Designing a nanobody against a bacterial Stage 0 sporulation protein A homolog

This site on a bacterial Stage 0 sporulation protein A homolog posed a problem of mixed chemistry. Its aromatic and aliphatic side chains lay beside a polar loop and charges of both signs, so a binder had to cover greasy surface without leaving polar groups cut off from partners or water.

Target sequence: MRILIAEDDFACRKFLYKFLSLYGDCDITIDGIEAIDAYMIALDEEKPYDLICLDIMMPKMDGKKVLKAIRDIERQREIEESRRVKIIMTTALNDTTNVFDSFESGCEAYAAKPIDTDKFIKVMERLGLINKEG

Starting nanobody: QVQLQESGGGLVQPGGSLRLSCAASGSISSLNVIGWYRQAPGKQRELVAAIATYGFTAYADSVKGRFTISRDNAKNTVYLQMNSLKPEDTAVYYCTAYSNPKKERYWGQGTQVTVSS

Backbone model:
């Protein structure tokens, strides 16, 4: 499994890297422009990401705009929905501002910070990214 | 074809409590996010609470600590427990949901909540 972690907060980024490296190869980006670039490079190399962990609040381009951009690229390149990357939004903002828009833009899940690893594992299982044998 | 039907609205005194229910005609586990909007006369709709299929919940600042959203998949129902109600909470409350597989937004018809002495 190939994972992109798009997170500008150092503590959260280090935590996610250590945690998710148990499940796959992780790449790190710290702003929204880097995240789109990494996604496109992986797609062009024919080794696309299986999972993107996408922070809503990032420099240069926020995570909602990144989400829309990635889904637009998938449509433009005619990628079948079953082969599209799974995107989990991460947020310290437990308010209603972005929730419906993000799901309507095509994210698979929302995870509150600080990240609960047990809940995150269950999300990955339900998305079919890992086996339920824990 | 998911249909949402709200219930549990009514008249309540300030400081009181009410529990709204949103019953779905299909399985709520297929809905990615379910939420409650409210609209008072002359005001824009406000999303006050949302719950996603994987346990994420969110609240508007105006209701944090007073309202709790929950769901019961076995009953195909989402609940909004509203405590410490204020006159400012007076509105029509609408259940809404989004389904990723269908790429559709669903709305209920609304239930009136009135907080008055």

All structures and effects on binding described here were computed, not measured. Numbering runs sequentially along each chain and follows no antibody scheme. Each step made one swap in the current lead, initially the starting nanobody, and was judged against that lead.

Step 1. Ala52 to Leu enlarged a CDR2 residue that rested against target Phe103. The variant was a poorer predicted binder. Leucine kept that contact and reached target Tyr110, but binder Phe56 lost touch with target Thr91 and Tyr110, and binder Leu47 lost its backbone hydrogen bond to target Thr96. The added bulk probably displaced its neighbours.

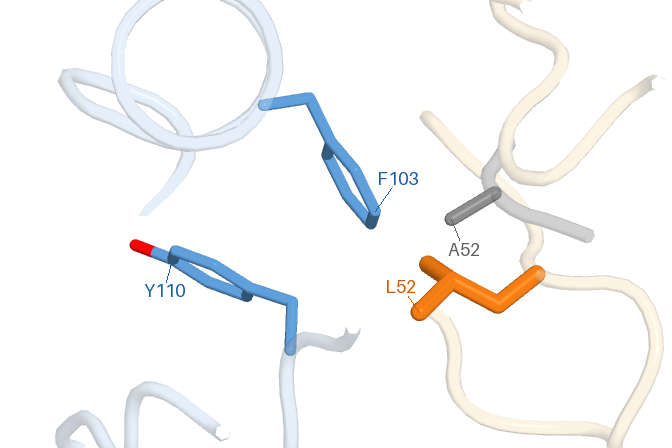
Ala52 to Leu, with the old side chain in gray, the new one in orange, and target Phe103 and Tyr110 in blue. Only one of the repeated predictions is pictured each time, with dashes for its possible hydrogen bonds; the discussion ignores those that don't recur across predictions.

Step 2. In the binder's CDR3, Thr96 to Trp replaced a small side chain lying against target Phe100. The modelled interface deteriorated sharply. No reliable pose emerged, so the contacts could not be read, although the indole may simply have been too large for the space.

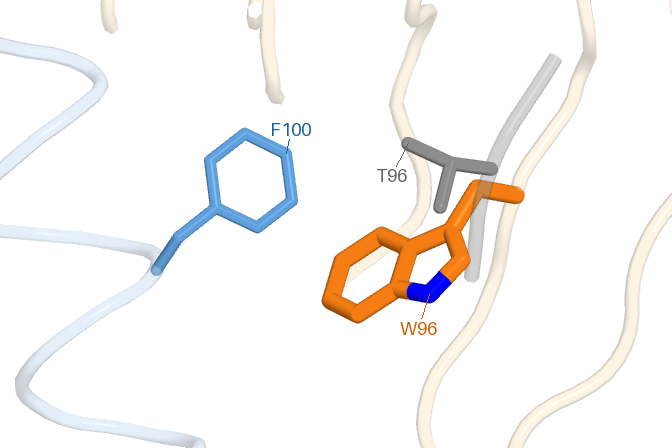
Binder Thr96 to Trp, shown with target Phe100.

Step 3. Gly35 to Met added a side chain at a CDR1 position that only grazed target Phe100. This swap was expected to hurt badly. The complex could not be modelled with confidence, which left crowding near that ring as a guess at the cause.

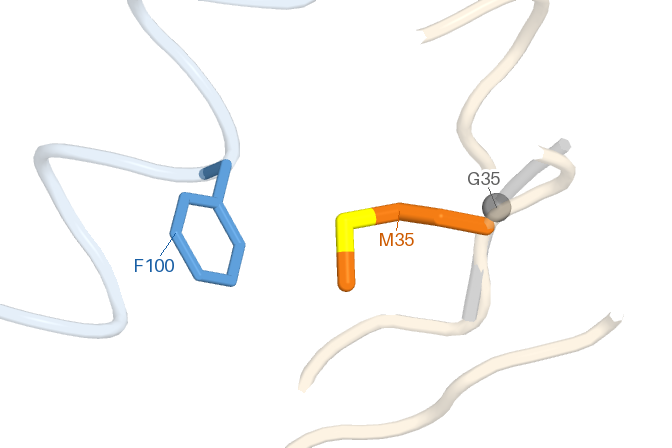
Gly35 to Met, shown with target Phe100.

Step 4. Thr53 to Asp put a negative charge on a CDR2 residue in faint contact with target Arg126. The modelled interface improved, and the variant became the current lead. Aspartate settled against the arginine and formed a salt bridge with it, a charge pairing that likely explained the gain.

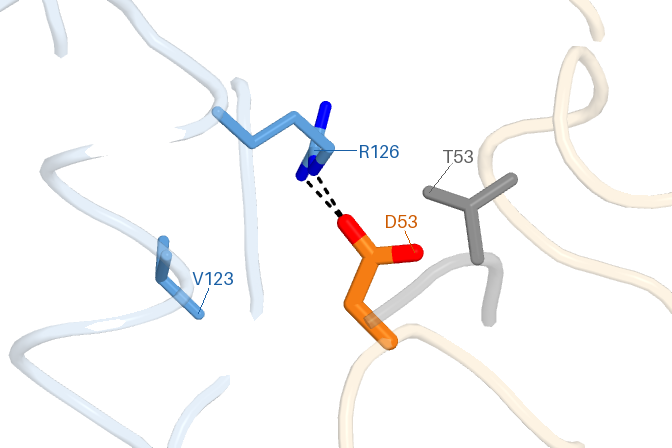
Thr53 to Asp, with target Val123 and Arg126.

Step 5. Tyr59 to His altered a CDR2 residue whose backbone was hydrogen-bonded to the backbone of target Asn94. Predicted binding was essentially unchanged, and the swap was not kept. Histidine merely brushed target Asn94 and Thr96, suggesting that the missing bond contributed little by itself.

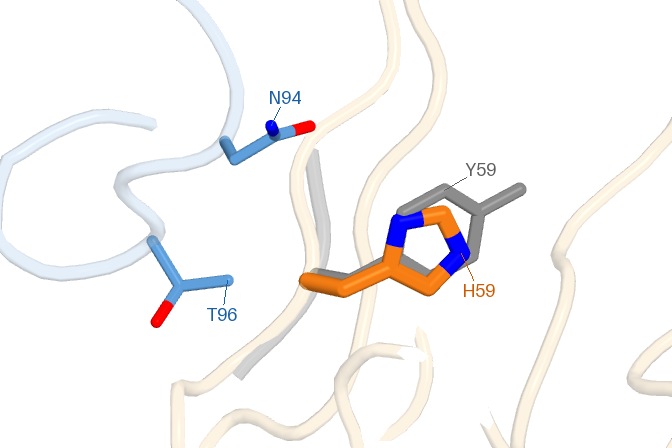
Tyr59 to His, with target Asn94 and Thr96.

Step 6. Ala97 to Tyr placed a ring at a CDR3 position that had scarcely reached target Phe100. The result was a poorer predicted binder. Tyrosine engaged that residue no better, while binder Asp53 and Tyr54 lost packing against target Arg126 and Lys119, respectively. The ring may have shifted the binder without offering anything in return.

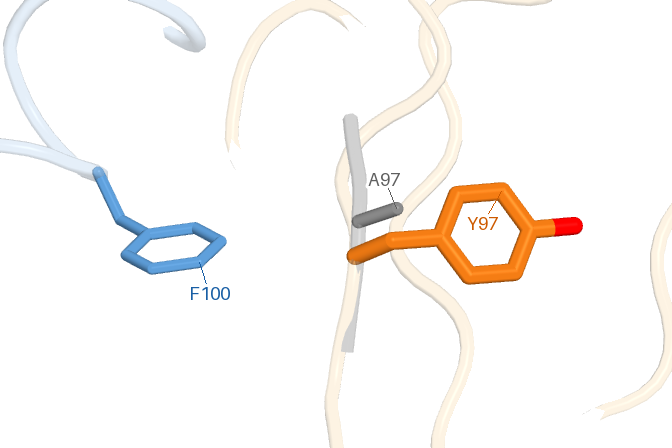
Ala97 to Tyr, with target Phe100.

Step 7. Ala50 to Gly removed a CDR2 methyl group that lightly touched target Val99 and Phe100. The modelled interface deteriorated greatly. Glycine made no lasting contact, and binder Leu47 and Tyr59 lost their backbone hydrogen bonds to the target loop at Thr96 and Asn94. The methyl perhaps filled a small gap or steadied the local backbone.

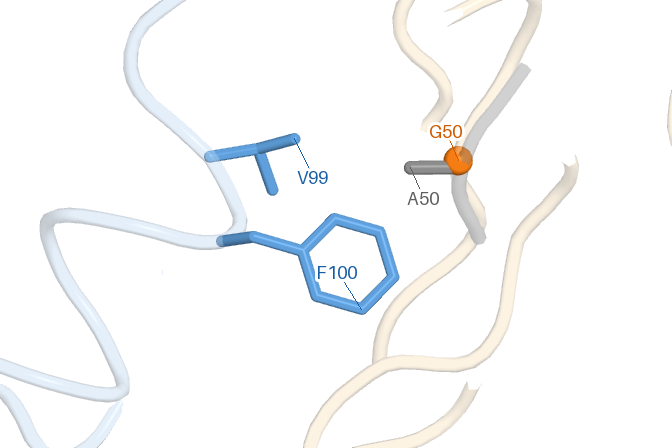
Ala50 to Gly, with target Val99 and Phe100.

Step 8. Ala58 to Gly removed a CDR2 methyl group that sat against target Asp95 and Thr96. This gave a better predicted binder, and Gly58 joined Asp53 in the current lead. Glycine only skimmed the target loop, but binder Val33 gained contact with target Val99, and binder Tyr54 formed a hydrogen bond to target Arg126. Some packing by binder Asp53 and Tyr54 was lost. Having less bulk against the loop plausibly let the nanobody seat better.

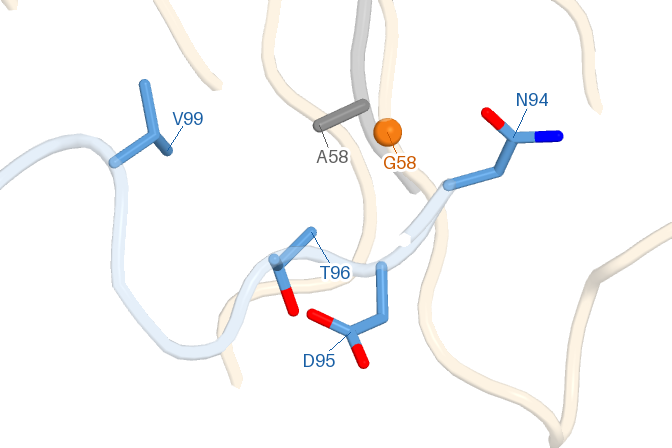
Ala58 to Gly, with target Asn94, Asp95, Thr96 and Val99.

Step 9. Val33 to Ile lengthened a CDR1 side chain nestled among target Val99, Phe100 and Phe103. The variant was a far poorer predicted binder. Isoleucine kept the same partners, but the hydrogen bonds to target Thr96 and Arg126 disappeared, as did binder Phe56's contact with target Thr91. In an already filled space, one extra carbon may have wedged the surfaces apart.

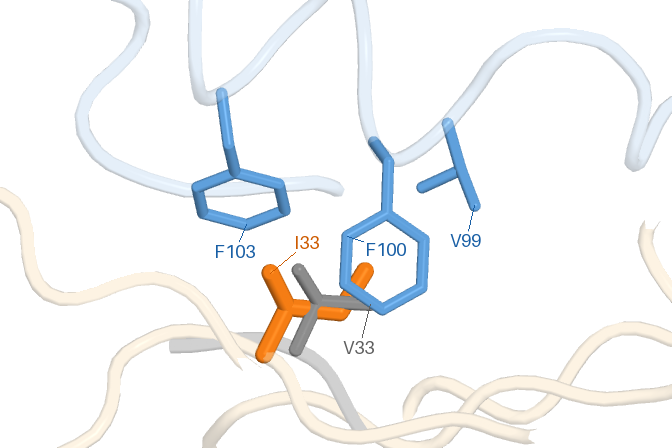
Val33 to Ile, with target Val99, Phe100 and Phe103.

Step 10. Ala52 to Glu introduced an acid where the binder's methyl group met target Phe103. The change was expected to hurt severely. Glutamate made only glancing contact with target Phe103 and Tyr110, and binder Leu47 lost its hydrogen bond. Taken with the leucine result, this suggested a cramped position, with an added cost for stripping water from a carboxylate.

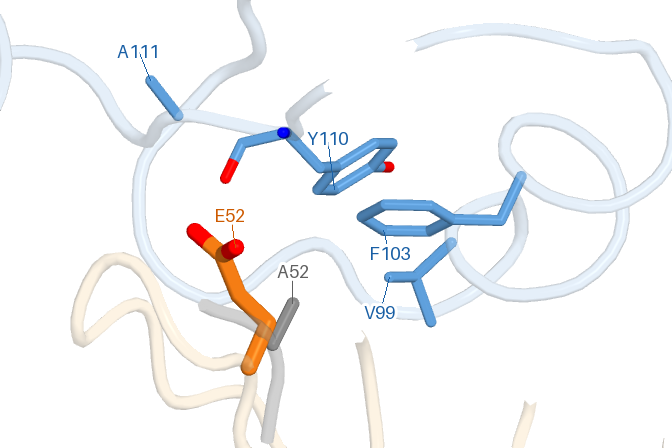
Ala52 to Glu, with target Val99, Phe103, Tyr110 and Ala111.

Step 11. Gly58 to Asn added an amide where the binder skimmed target Asn94, Asp95 and Thr96. The modelled interface deteriorated markedly. Asparagine hydrogen-bonded to the backbone of target Thr97 and Val99, while binder Leu47 left target Thr96 for Asn98. The new bonds apparently came at the price of a less favorable fit against the loop.

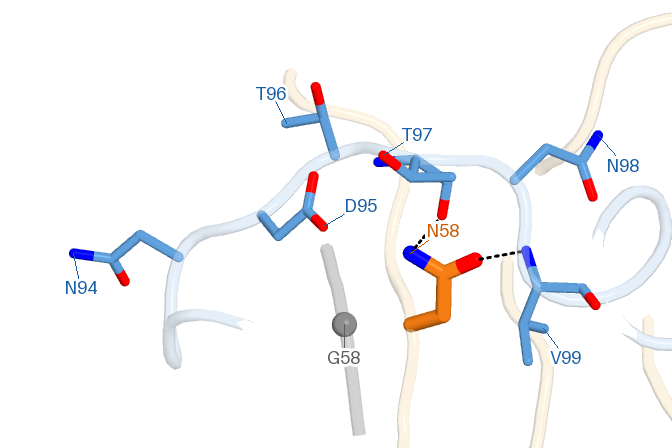
Gly58 to Asn, with target residues Asn94 through Val99.

Step 12. Phe56 to Leu replaced a CDR2 ring that lay against target Thr91, Val99 and Tyr110. A much poorer predicted binder resulted. Leucine touched target Tyr110, Ala111 and Ala112, and binder Ala52 and Leu47 lost their respective contacts with target Phe103 and Thr96. The smaller, branched side chain probably could not span the surface that the flat ring had covered.

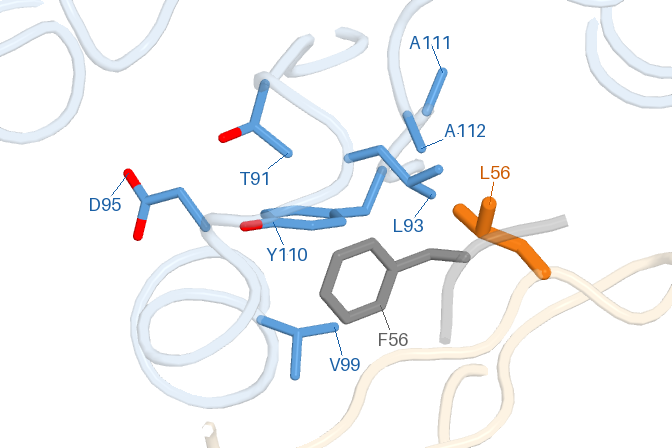
Phe56 to Leu, with target residues including Thr91, Val99, Tyr110 and Ala112.

Step 13. Gly55 to Ser gave a small polar side chain to a CDR2 residue that just reached target Lys119. The modelled interface was about as good as before, and the current lead kept glycine. Serine hydrogen-bonded to the backbone of target Tyr110 and Ala112 and touched Ala111, but binder Tyr54 lost its packing with target Val123 and its bond to Arg126. Gains and losses seemed to cancel.

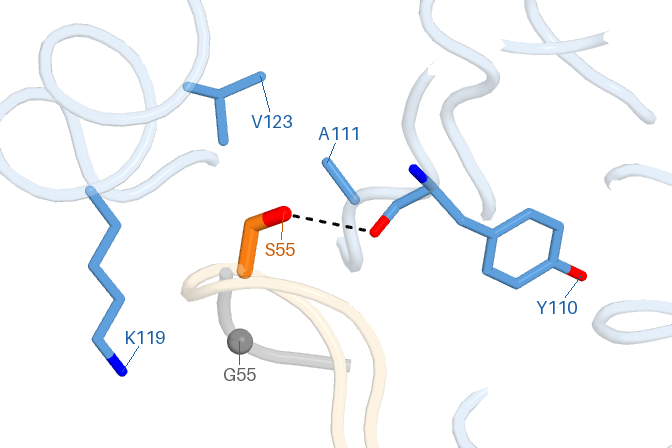
Gly55 to Ser, with target Tyr110, Ala111, Lys119 and Val123.

Step 14. Tyr98 to His changed the CDR3 ring that covered target Phe100, Phe103 and Glu104. This was expected to hurt a great deal. Histidine no longer packed against Phe100, and the backbone hydrogen bonds of binder Leu47 and Tyr59 were lost. The smaller, more polar ring was likely a poor match for the target's phenylalanines.

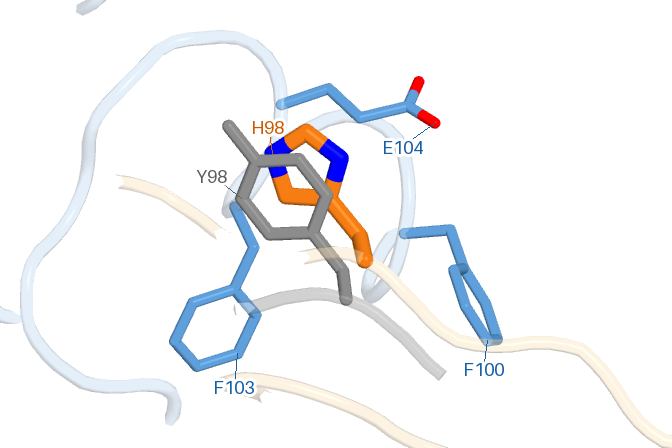
Tyr98 to His, with target Phe100, Phe103 and Glu104.

Step 15. Gly58 to His set an imidazole where the binder had lightly contacted target Asn94, Asp95 and Thr96. The variant came out a far poorer predicted binder. Histidine only grazed target Asp95 and Thr97, and binder Leu47 again moved from target Thr96 to Asn98. Since alanine, asparagine and histidine all trailed glycine, there appeared to be little room for any side chain.

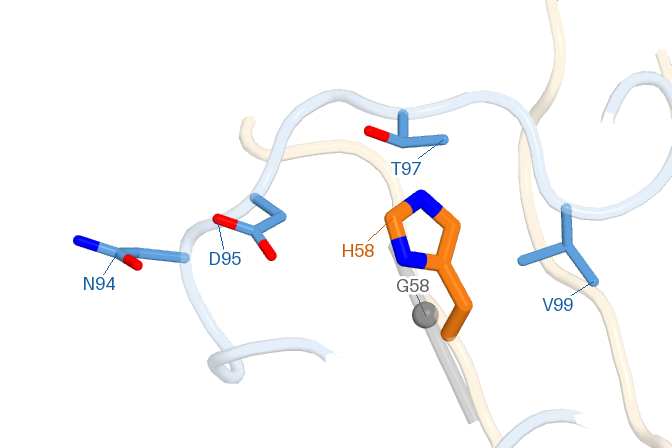
Gly58 to His, with target Asn94, Asp95, Thr97 and Val99.

Step 16. Lys103 to Thr removed a CDR3 charge that paired with target Glu81 but also sat near the like charge of target Arg84. The modelled interface deteriorated. Threonine found no stable partner, and hydrogen bonds to target Asn94, Thr96 and Arg126 were lost elsewhere. The salt bridge had presumably outweighed the nearby repulsion.

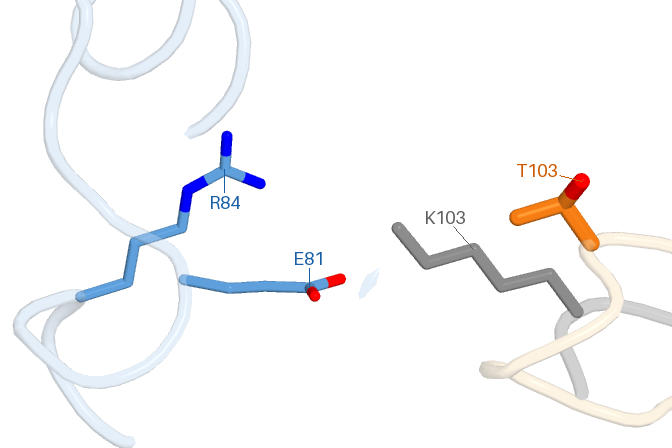
Lys103 to Thr, with target Glu81 and Arg84.

Step 17. Tyr54 to Met replaced a CDR2 ring that lay along target Lys122, Val123 and Arg126 and hydrogen-bonded to the arginine. The swap was expected to help and was carried forward. Methionine packed among target Ala111, Lys119, Phe120 and Val123, and its backbone bonded to that of target Ala112. Binder Lys64, in the framework, also gained a hydrogen bond to target Asn94. The flexible, nonpolar chain probably fitted between strand and helix more easily than the rigid ring.

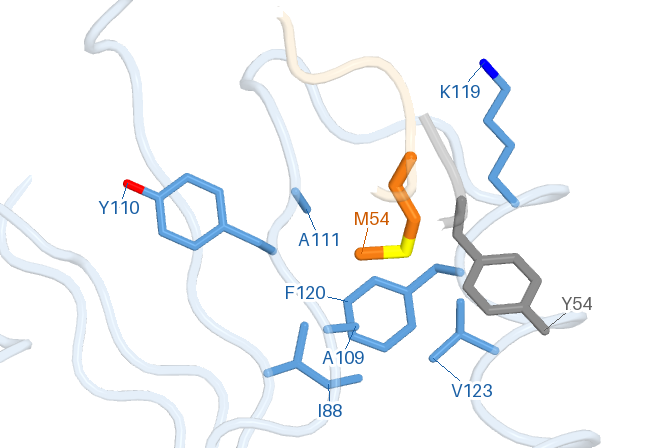
Tyr54 to Met, with target residues including Ala111, Lys119, Phe120 and Val123.

The best design combined Thr53 to Asp, Ala58 to Gly and Tyr54 to Met. It was a far better predicted binder than the starting nanobody, and its interface was modelled with confidence.

Final nanobody: QVQLQESGGGLVQPGGSLRLSCAASGSISSLNVIGWYRQAPGKQRELVAAIADMGFTGYADSVKGRFTISRDNAKNTVYLQMNSLKPEDTAVYYCTAYSNPKKERYWGQGTQVTVSS

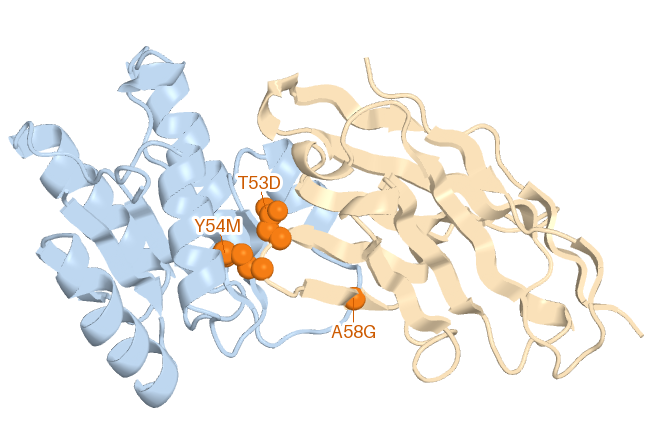
The final complex, with the target in pale blue, the binder in pale orange and the side chains that differ from the start as orange spheres.

Overall, the predictions favored a closely fitted nonpolar cover for target Val99, Phe100 and Phe103. On the binder, this meant valine at 33, alanine at 50 and 52, and the aromatic rings of Phe56 and Tyr98. Beside that core they favored a flexible hydrophobic side chain at binder position 54, reaching toward target Phe120, and glycine at 58 against the target loop. Complementary charges completed the modelled interface, with binder Asp53 facing target Arg126, binder Lys103 facing target Glu81, and the untested binder Arg105 facing target Glu104.

The predictions disfavored extra bulk at binder positions 33, 35, 52, 58, 96 and 97, an acid at 52, and smaller replacements at 50, 56, 98 and 103. Many poorer variants lost the backbone hydrogen bond from binder Leu47 to target Thr96, which made that loss a useful warning of disturbed seating, though not a proven cause. New hydrogen bonds alone did not ensure a predicted gain when existing contacts were given up to make them.